# Binding around a loop arginine of a metallopeptidase

An arginine on a loop of this Actinomycetes metallopeptidase offers a binder a positive charge, a long side chain to lie against and a backbone to hydrogen-bond with. Our starting point is a 63-residue minibinder. All structures and binding effects here are computed, and none has been tested experimentally.

Target sequence: MKFRGFEDYAHEHGIDAEVLPEEQNSDYESGVATIEGAKWHIRTARNTPTKPGAFVAFWCRDKDGTTAPFKADEVISGLLVFVEQNGQRGVFRFTAEHLEALGITTGKHPGKRGFRVYPSWETNLNKQATATQRAQSPAFQEY

Starting binder: NKYFEEYKKLKKKLKKEIKEGKLSFYEAEAIIYNKFGFLAKYENAFNVLAEFFDFIEEMKAEQ

This is the structural model for those sequences.
């Protein structure tokens, strides 16, 4: 399995894109895709059976080899996160600015190495998850 | 599974250190990922890693 989430999306939209694999975060179909001349990190989120949403890692290594969040000025165009739940497919297109606003990258916030995504079709979320889903929703598109 | 026992033990320690002001949320996340990040390779243990990130978010919400 290489980039099943991205490949499904690209096929659906007639996108001809090159993908460079990333070794870091490889359990989330990690790579860099060039789409219409712009480079995007790509990931596929992983569902958890007992909780809503899906989890994704997005981190790099520091000079000393330890993990760190990406810096806000080092995420190129941004991040595409693919998700599939019960046959429904979607993509989150997080721009660099949106990632920083969500506190995912290091800049205005310390950043995170991983986070949950909540597709807009998920319901019955608790208050915190509902707020996260709302904050993510401008990036989300079903396909 | 043995990773859940390690998770419970570490979670208790990190919760104490965060409440005492000895450890930030960022530092706790780093410790978790450095110790348990490899669990992403295993379908039957991946949930432990996700549970740690949920725990960090829950602690933030309690502030």
């Amino acid at each position: 399995m290489k980039f099943r989430g991205f490949e499904d999306y690209a096929h659906e939209h007639g996108i001809d894109a090159e993908v460079l694999p990333e070794e870091q975060n490889s359990d989330y179909e990690s790579g860099v895709a060039t789409i219409e001349g712009a480079k995007w990190h790509i990931r596929t989120a992983r569902n958890t059976p007992t909780k809503p949403g899906a989890f994704v890692a997005f981190w790099c290594r520091d000079k000393d080899g330890t993990t760190a969040p990406f810096k806000a000025d080092e995420v190129i165009s941004g991040l595409l996160v693919f998700v599939e739940q019960n046959g429904q497919r979607g993509v989150f297109r997080f721009t660099a600015e949106h990632l920083e606003a969500l506190g995912i990258t290091t800049g205005k916030h310390p950043g995170k190495r991983g986070f949950r995504v909540y597709p807009s079709w998920e319901t019955n979320l608790n208050k915190q998850a509902t707020a996260t889903q709302r904050a993510q929703s401008p990036a989300f598109q079903e396909y | 599974n043995k990773y859940f026992e390690e998770y419970k033990k570490l979670k208790k320690k990190l919760k104490k250190e965060i409440k005492e002001g000895k450890l930030s949320f960022y530092e706790a996340e780093a410790i978790i990922y450095n110790k348990f990040g490899f669990l992403a390779k295993y379908e039957n243990a991946f949930n432990v890693l996700a549970e740690f990130f949920d725990f960090i978010e829950e602690m933030k919400a309690e502030q």

That arginine is the target's Arg113. The binder's second helix meets it, along with target Trp59 and Thr67. A binder loop then passes target Asp27 and Tyr28, and the third helix covers target Phe55. Each trial mutates the incumbent, the best binder so far.

## The second helix and the loop beyond it

Trial 1. What happens with Tyr26Asp/Phe38Tyr?

Prediction: The modelled interaction gets stronger, and both mutations are kept. On the second helix, position 26 trades packing against target Pro69 and Pro110 for a salt bridge to target Arg113. Loop position 38 makes no lasting contact either way, so the charge pair is the likelier cause, though it is not isolated.

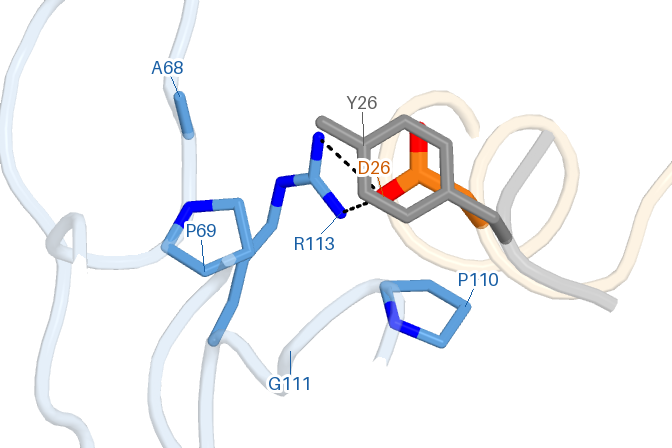
Tyr26Asp, with the old side chain gray, the new one orange and target residues, including Pro69, Pro110 and Arg113, blue. Dashes in these pictures mark polar contacts in a single prediction; only those that persist from model to model count as bonds in the text.

Trial 2. How does Ala40Tyr/Glu43Tyr fare?

Prediction: Computed binding goes down sharply, and the incumbent stays. Binder Ala40 lay against target Asp27 and Tyr28, its backbone hydrogen-bonded to target Arg46, which binder Glu43 only grazed. The rings may be too bulky here, but the variant cannot be placed reliably.

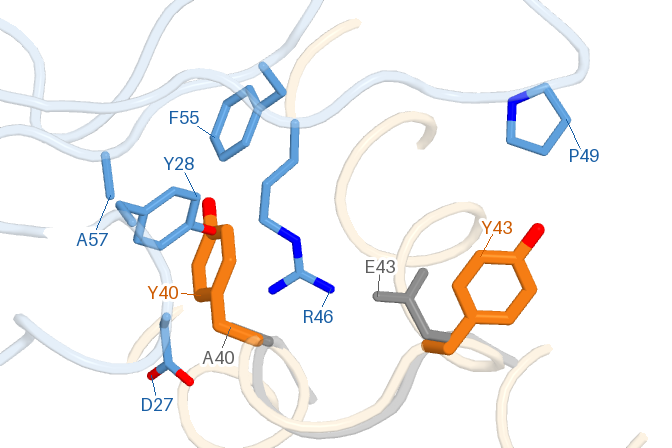
Ala40Tyr/Glu43Tyr laid onto the earlier pose, near target Asp27, Tyr28 and Arg46.

Trial 3. What about Glu29Tyr/Glu43Asp?

Prediction: Predicted affinity is far lower, so neither is kept. Binder Glu29 lay along target Lys112 and Arg113, pairing with the arginine's charge and hydrogen-bonding to its backbone. Tyrosine hardly reaches that arginine. A new salt bridge from binder Asp43 to target Arg46 apparently cannot compensate.

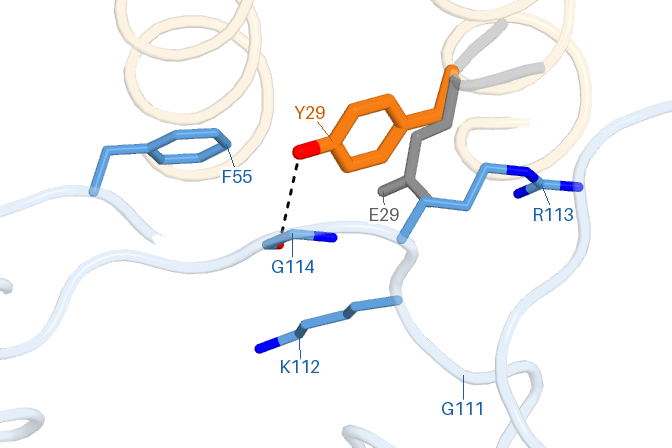
Glu29Tyr beside target Lys112 and Arg113.

Trial 4. Which way does Asp26Asn/Lys41Glu move things?

Prediction: The modelled interaction gets much weaker, and the incumbent holds. Binder Asn26 hydrogen-bonds to target Arg113 but gives up the salt bridge, while Glu41 in the binder's loop brings negative charge close to target Asp27. Either change could be costly.

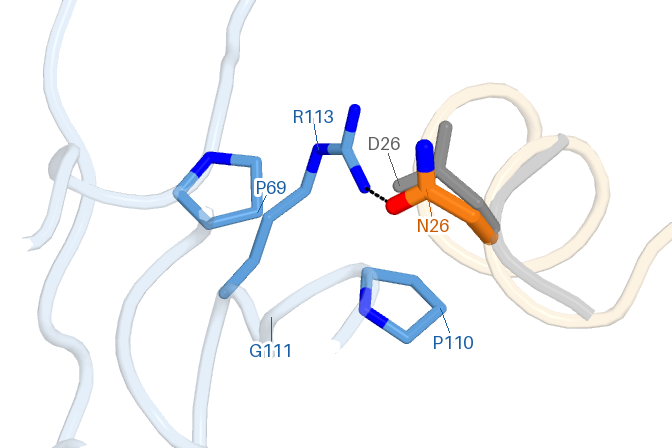
Asp26Asn near target Pro110 and Arg113.

Trial 5. What would you expect from Asn34Asp/Phe53Asn?

Prediction: Computed binding goes up, making this the incumbent. Binder Asn34 only brushed target Thr66 and Thr67; aspartate rests against the former and hydrogen-bonds to the latter's side chain and backbone. Binder Tyr38 now reaches target Trp59 and Gly65. These gains may outweigh losses at binder Ala40 and at position 53, which keeps target Phe55 but leaves target Arg113 and Gly114.

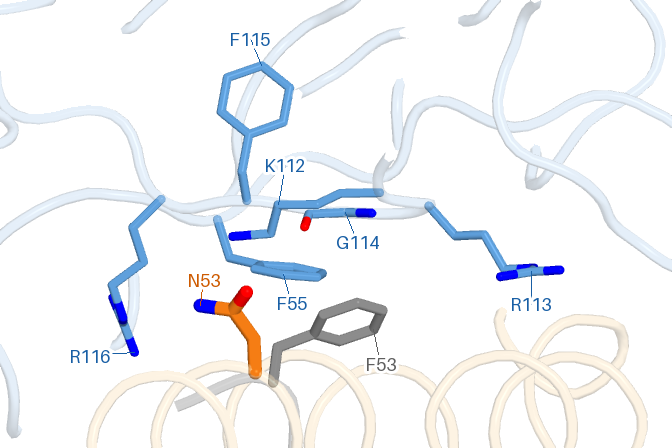
Phe53Asn among target Phe55, Arg113 and Gly114.

Trial 6. And if we make Asp34Met/Tyr38Asp?

Prediction: Predicted affinity is about the same, and the incumbent remains. Methionine still touches target Thr66 but drops the hydrogen bonds to target Thr67. Binder Asp38 replaces the tyrosine's packing and hydrogen bond with a salt bridge to target Arg61, which may balance the losses.

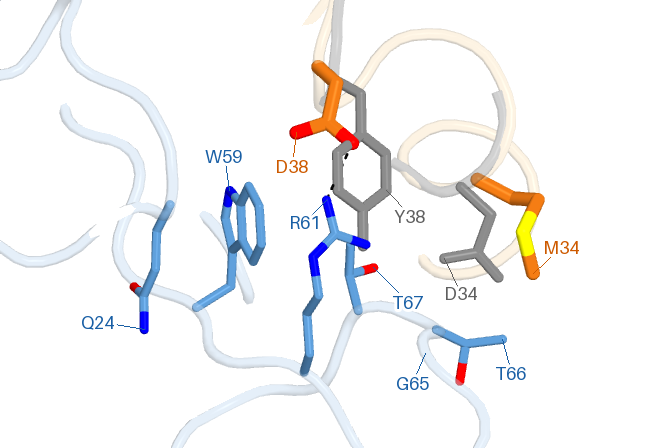
Asp34Met/Tyr38Asp near target Trp59, Arg61, Thr66 and Thr67.

## The helices facing target Phe55 and Arg113

Trial 7. What does Phe46Tyr do on the third helix?

Prediction: Computed binding is essentially unchanged, and phenylalanine stays. Although binder Phe46 touched the target in the starting design, neither ring does so consistently here, so the added hydroxyl has no evident partner.

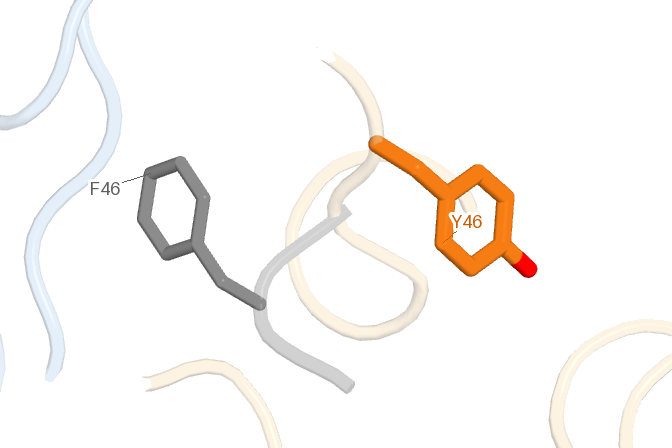
Phe46Tyr, with the old binder laid onto the new pose and no target residue near enough to draw.

Trial 8. What does Glu29Tyr do alone?

Prediction: The modelled interaction gets far weaker, so glutamate stays. The ring lies against target Arg113 without the salt bridge or backbone hydrogen bond, and binder Asp26 and Tyr38 lose contacts too. Packing alone seems a poor substitute for an acid that complements the arginine.

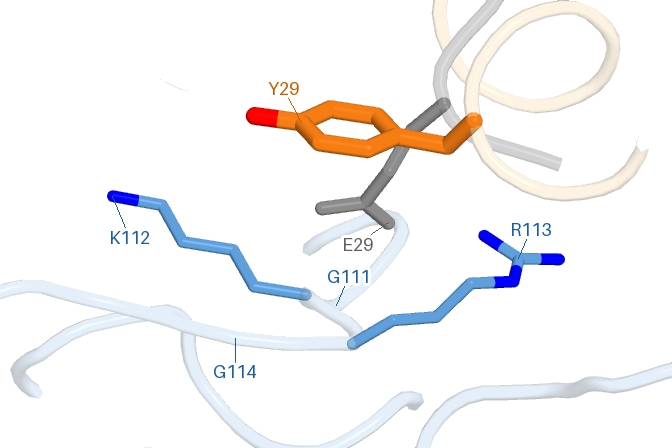
Glu29Tyr with target Lys112, Arg113 and Gly114.

Trial 9. Where does Glu29Arg/Ala30Gly take us?

Prediction: Predicted affinity is much lower, and both are dropped. Binder Arg29 forfeits the bonds to target Arg113 and sets a positive charge beside target Lys112. Position 30 skims target Thr67 and Arg113 either way, though glycine may also loosen the helix.

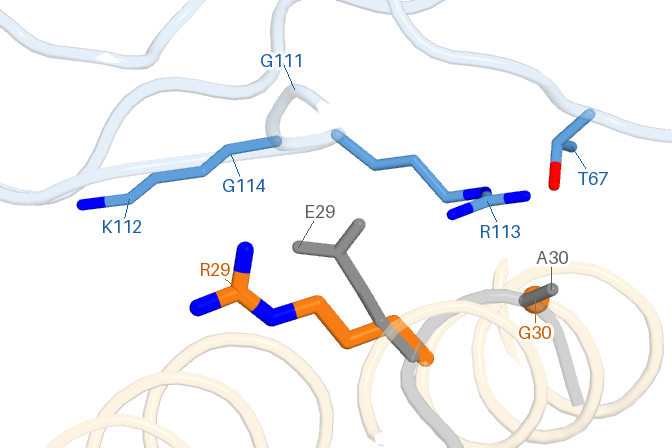
Glu29Arg/Ala30Gly near target Thr67, Lys112 and Arg113.

Trial 10. How does the third helix respond to Ala50Met?

Prediction: Computed binding goes down steeply, so alanine is retained. Methionine keeps the contact with target Phe55 and adds target Thr48, but binder Tyr38 lets go of target Trp59 and Gly65. Perhaps the longer side chain acts as a wedge, gaining contact locally at a cost elsewhere.

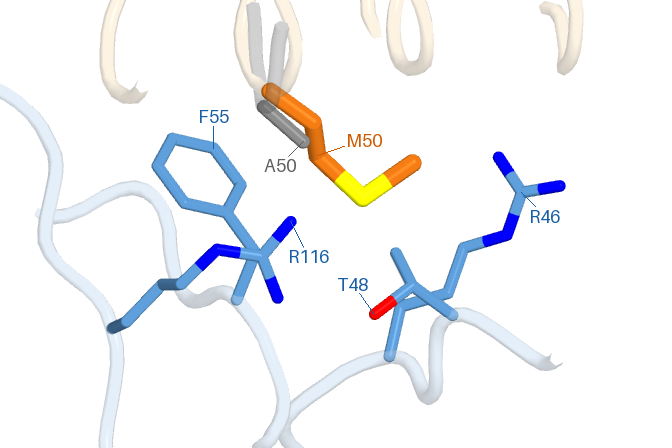
Ala50Met beside target Thr48 and Phe55.

Trial 11. What follows from Phe46Glu/Glu57Asn?

Prediction: The modelled interaction gets much weaker, leaving the incumbent in place. Binder Glu57 had a salt bridge to target Lys112 and hydrogen bonds to target Gln128, whereas binder Phe46 had no stable partner. Neutral asparagine cannot keep that bridge, but without a trustworthy pose the cause is uncertain.

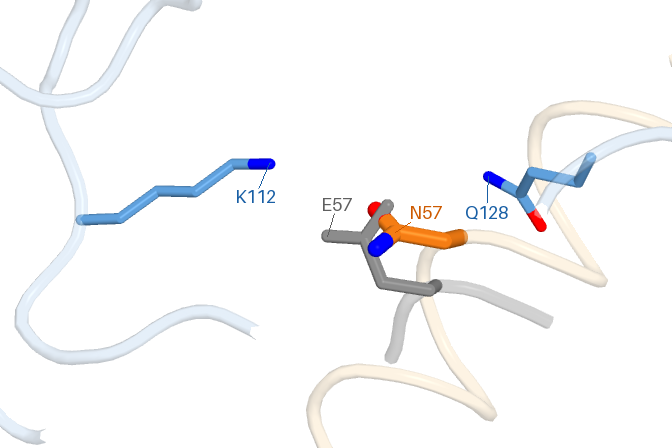
Glu57Asn with target Lys112 and Gln128.

Trial 12. What do you make of Ala40Met/Phe46Gln?

Prediction: Predicted affinity is far lower, and the pair is discarded. Both positions had little contact before. Now binder Met40 reaches target Trp59, and binder Gln46 meets target Asp27 and hydrogen-bonds to target Tyr28. However, the binder shifts and its Tyr38 leaves target Trp59 and Gly65, suggesting that new contacts displace more useful ones.

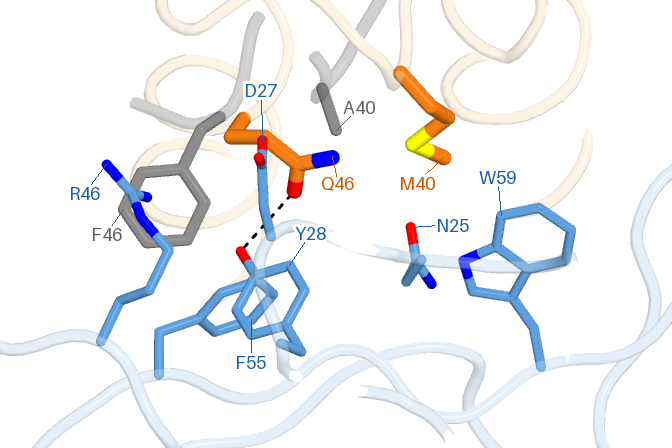
Ala40Met/Phe46Gln near target Asp27, Tyr28 and Trp59.

Trial 13. How about Glu29Trp/Phe46Glu?

Prediction: Computed binding goes down a long way, and the incumbent stands. Tryptophan leans on target Arg113 without glutamate's polar bonds, while binder Glu46 finds no partner. The pose moves and binder Asp34 loses part of its grip. As in trial 8, removing the acid at 29 is a plausible cause.

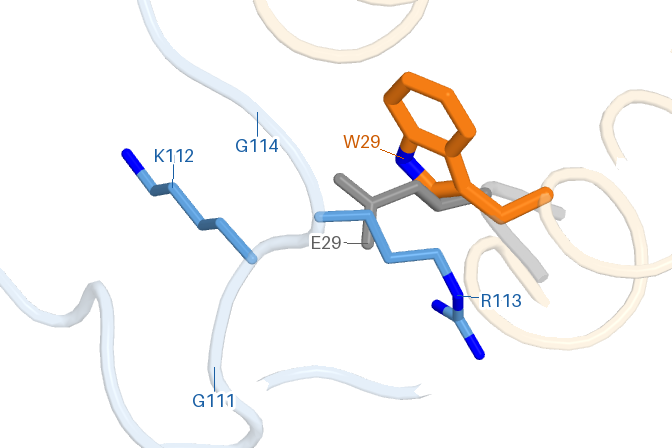
Glu29Trp beside target Lys112 and Arg113.

## The binder's loop and its flanking helices

Trial 14. What comes of Lys41Ala?

Prediction: Predicted affinity is higher, and alanine joins the incumbent. The lysine only grazed target Asp27, whereas alanine sits against it. Opposite charges need not form a salt bridge, and a small, neutral side chain may simply fit this loop better.

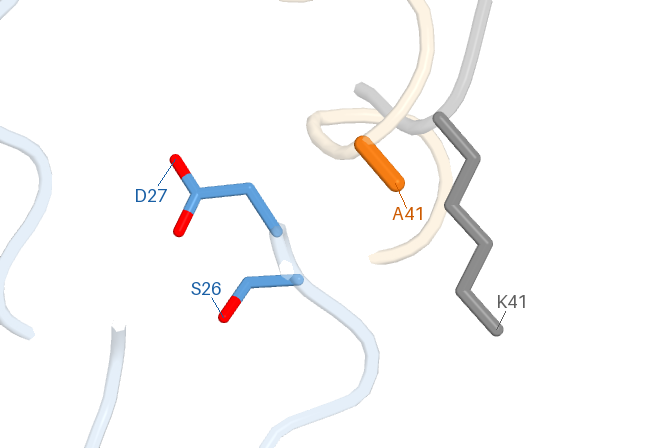
Lys41Ala next to target Ser26 and Asp27.

Trial 15. What if we restore the starting residues with Asp26Tyr/Tyr38Phe?

Prediction: The modelled interaction gets weaker, so the incumbent stays. Binder Tyr26 adds target Pro69 to the existing contact with target Pro110. Binder Phe38 preserves packing against target Trp59, Arg61 and Thr67 but loses the hydrogen bond to the target's Gly65 backbone. The missing hydroxyl, the missing charge or both could be responsible.

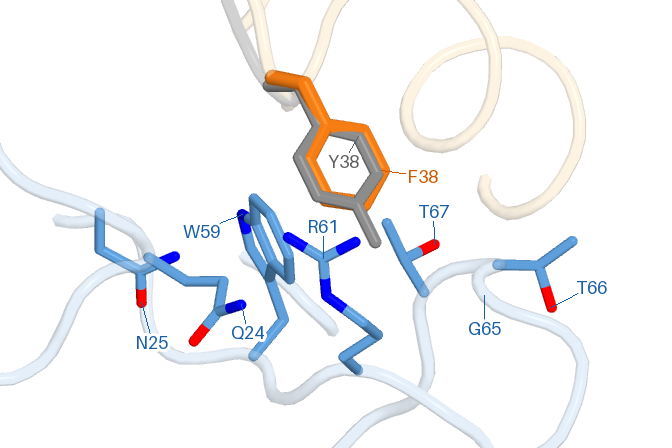
Tyr38Phe among target Trp59, Arg61, Gly65 and Thr67.

Trial 16. How does Asp34Val/Tyr38Ile turn out?

Prediction: Computed binding goes down greatly, and neither is adopted. These side chains cannot reproduce the hydrogen bonds to target Thr67 and Gly65. Trial 6 tolerated that loss but gained a salt bridge, which this nonpolar pair cannot offer. With no dependable pose, that explanation is tentative.

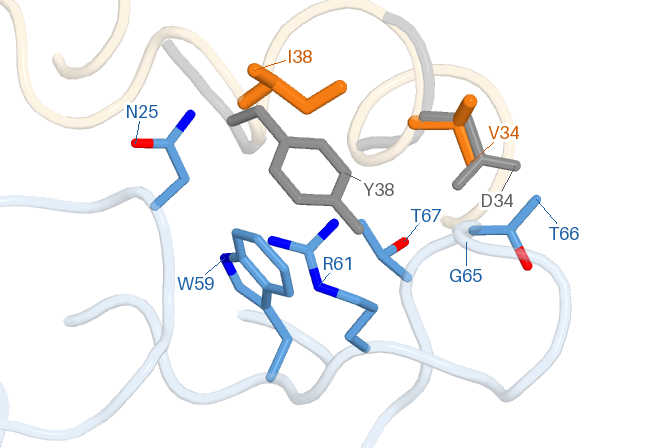
Asp34Val/Tyr38Ile laid onto the earlier pose, near target Trp59, Arg61 and Thr67.

Trial 17. What is the effect of Ile32Val/Tyr33Phe on the second helix?

Prediction: The modelled interaction gets stronger, and both carry forward. Binder Phe33 keeps tyrosine's contacts with target Trp59, Thr67 and Arg113 and adds target Phe55, while position 32 has no regular contact. A ring without a hydroxyl may suit these aromatic neighbours, though neither mutation is tried alone.

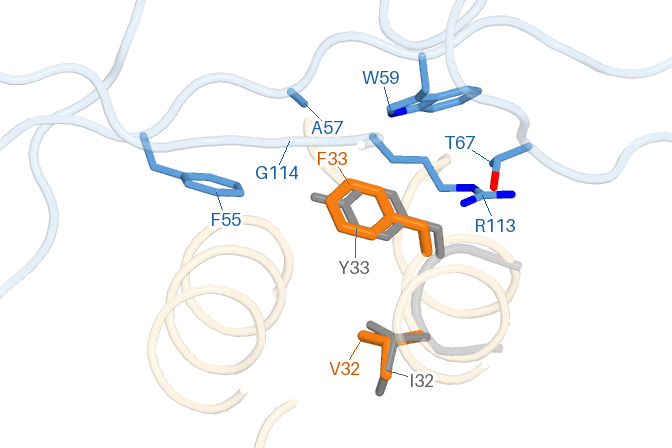
Ile32Val/Tyr33Phe with target Phe55, Trp59, Thr67 and Arg113.

Trial 18. What does Ile31Val/Glu51Asp bring?

Prediction: Predicted affinity is lower, and the incumbent is unchanged. Neither position holds a contact before or after, so direct contacts do not explain this. Hydrogen bonds from binder Tyr38 to target Arg61 and from binder Ala40 to target Arg46 disappear, hinting at an indirect effect.

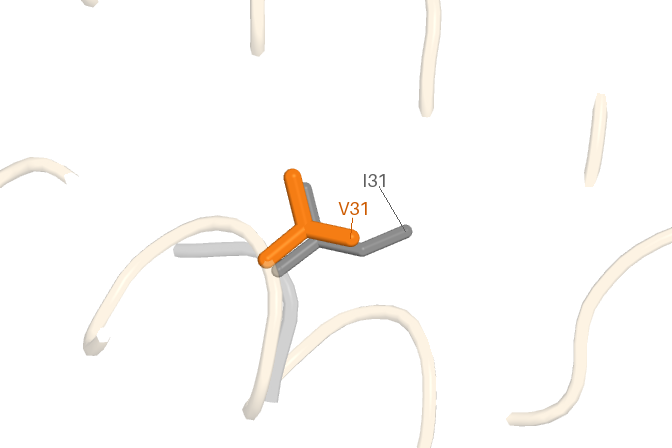
Ile31Val, with no target residue near enough to draw.

## The whole interface

The best design comes from trial 17 and carries Tyr26Asp/Ile32Val/Tyr33Phe/Asn34Asp/Phe38Tyr/Lys41Ala/Phe53Asn. Its predicted affinity is far higher than the starting binder's.

Final binder: NKYFEEYKKLKKKLKKEIKEGKLSFDEAEAIVFDKFGYLAAYENAFNVLAEFNDFIEEMKAEQ

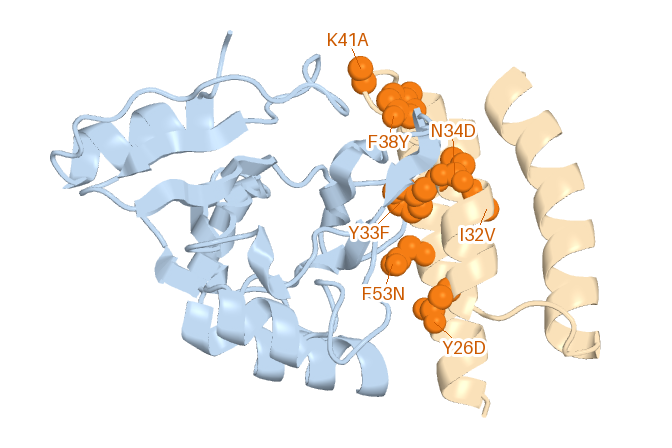
The final complex, with the target pale blue, the binder pale orange and side chains that differ from the start as orange spheres.

So what does this target want? The predictions favor acids facing its basic residues, above all binder Glu29 against target Arg113. Binder Asp54 and Glu57 pair with target Arg116 and Lys112, respectively. Designs with Asp26 are also preferred, although its early salt bridge does not persist.

Along the target's strands, the models favor a nonpolar ring at binder position 33, a hydrogen-bonding aspartate at 34 and a tyrosine at 38 that both packs and hydrogen-bonds, though all arrived in paired mutations. Binder Phe46, Leu49, Ala50 and Asn53 surround target Phe55, and single mutations support small side chains at binder positions 41 and 50.

The predictions argue against aromatic or positive residues at binder position 29 and methionine at 50. Less directly, they disfavor bulk at 40, an acid at 41 and branched nonpolar residues at 34 and 38 together.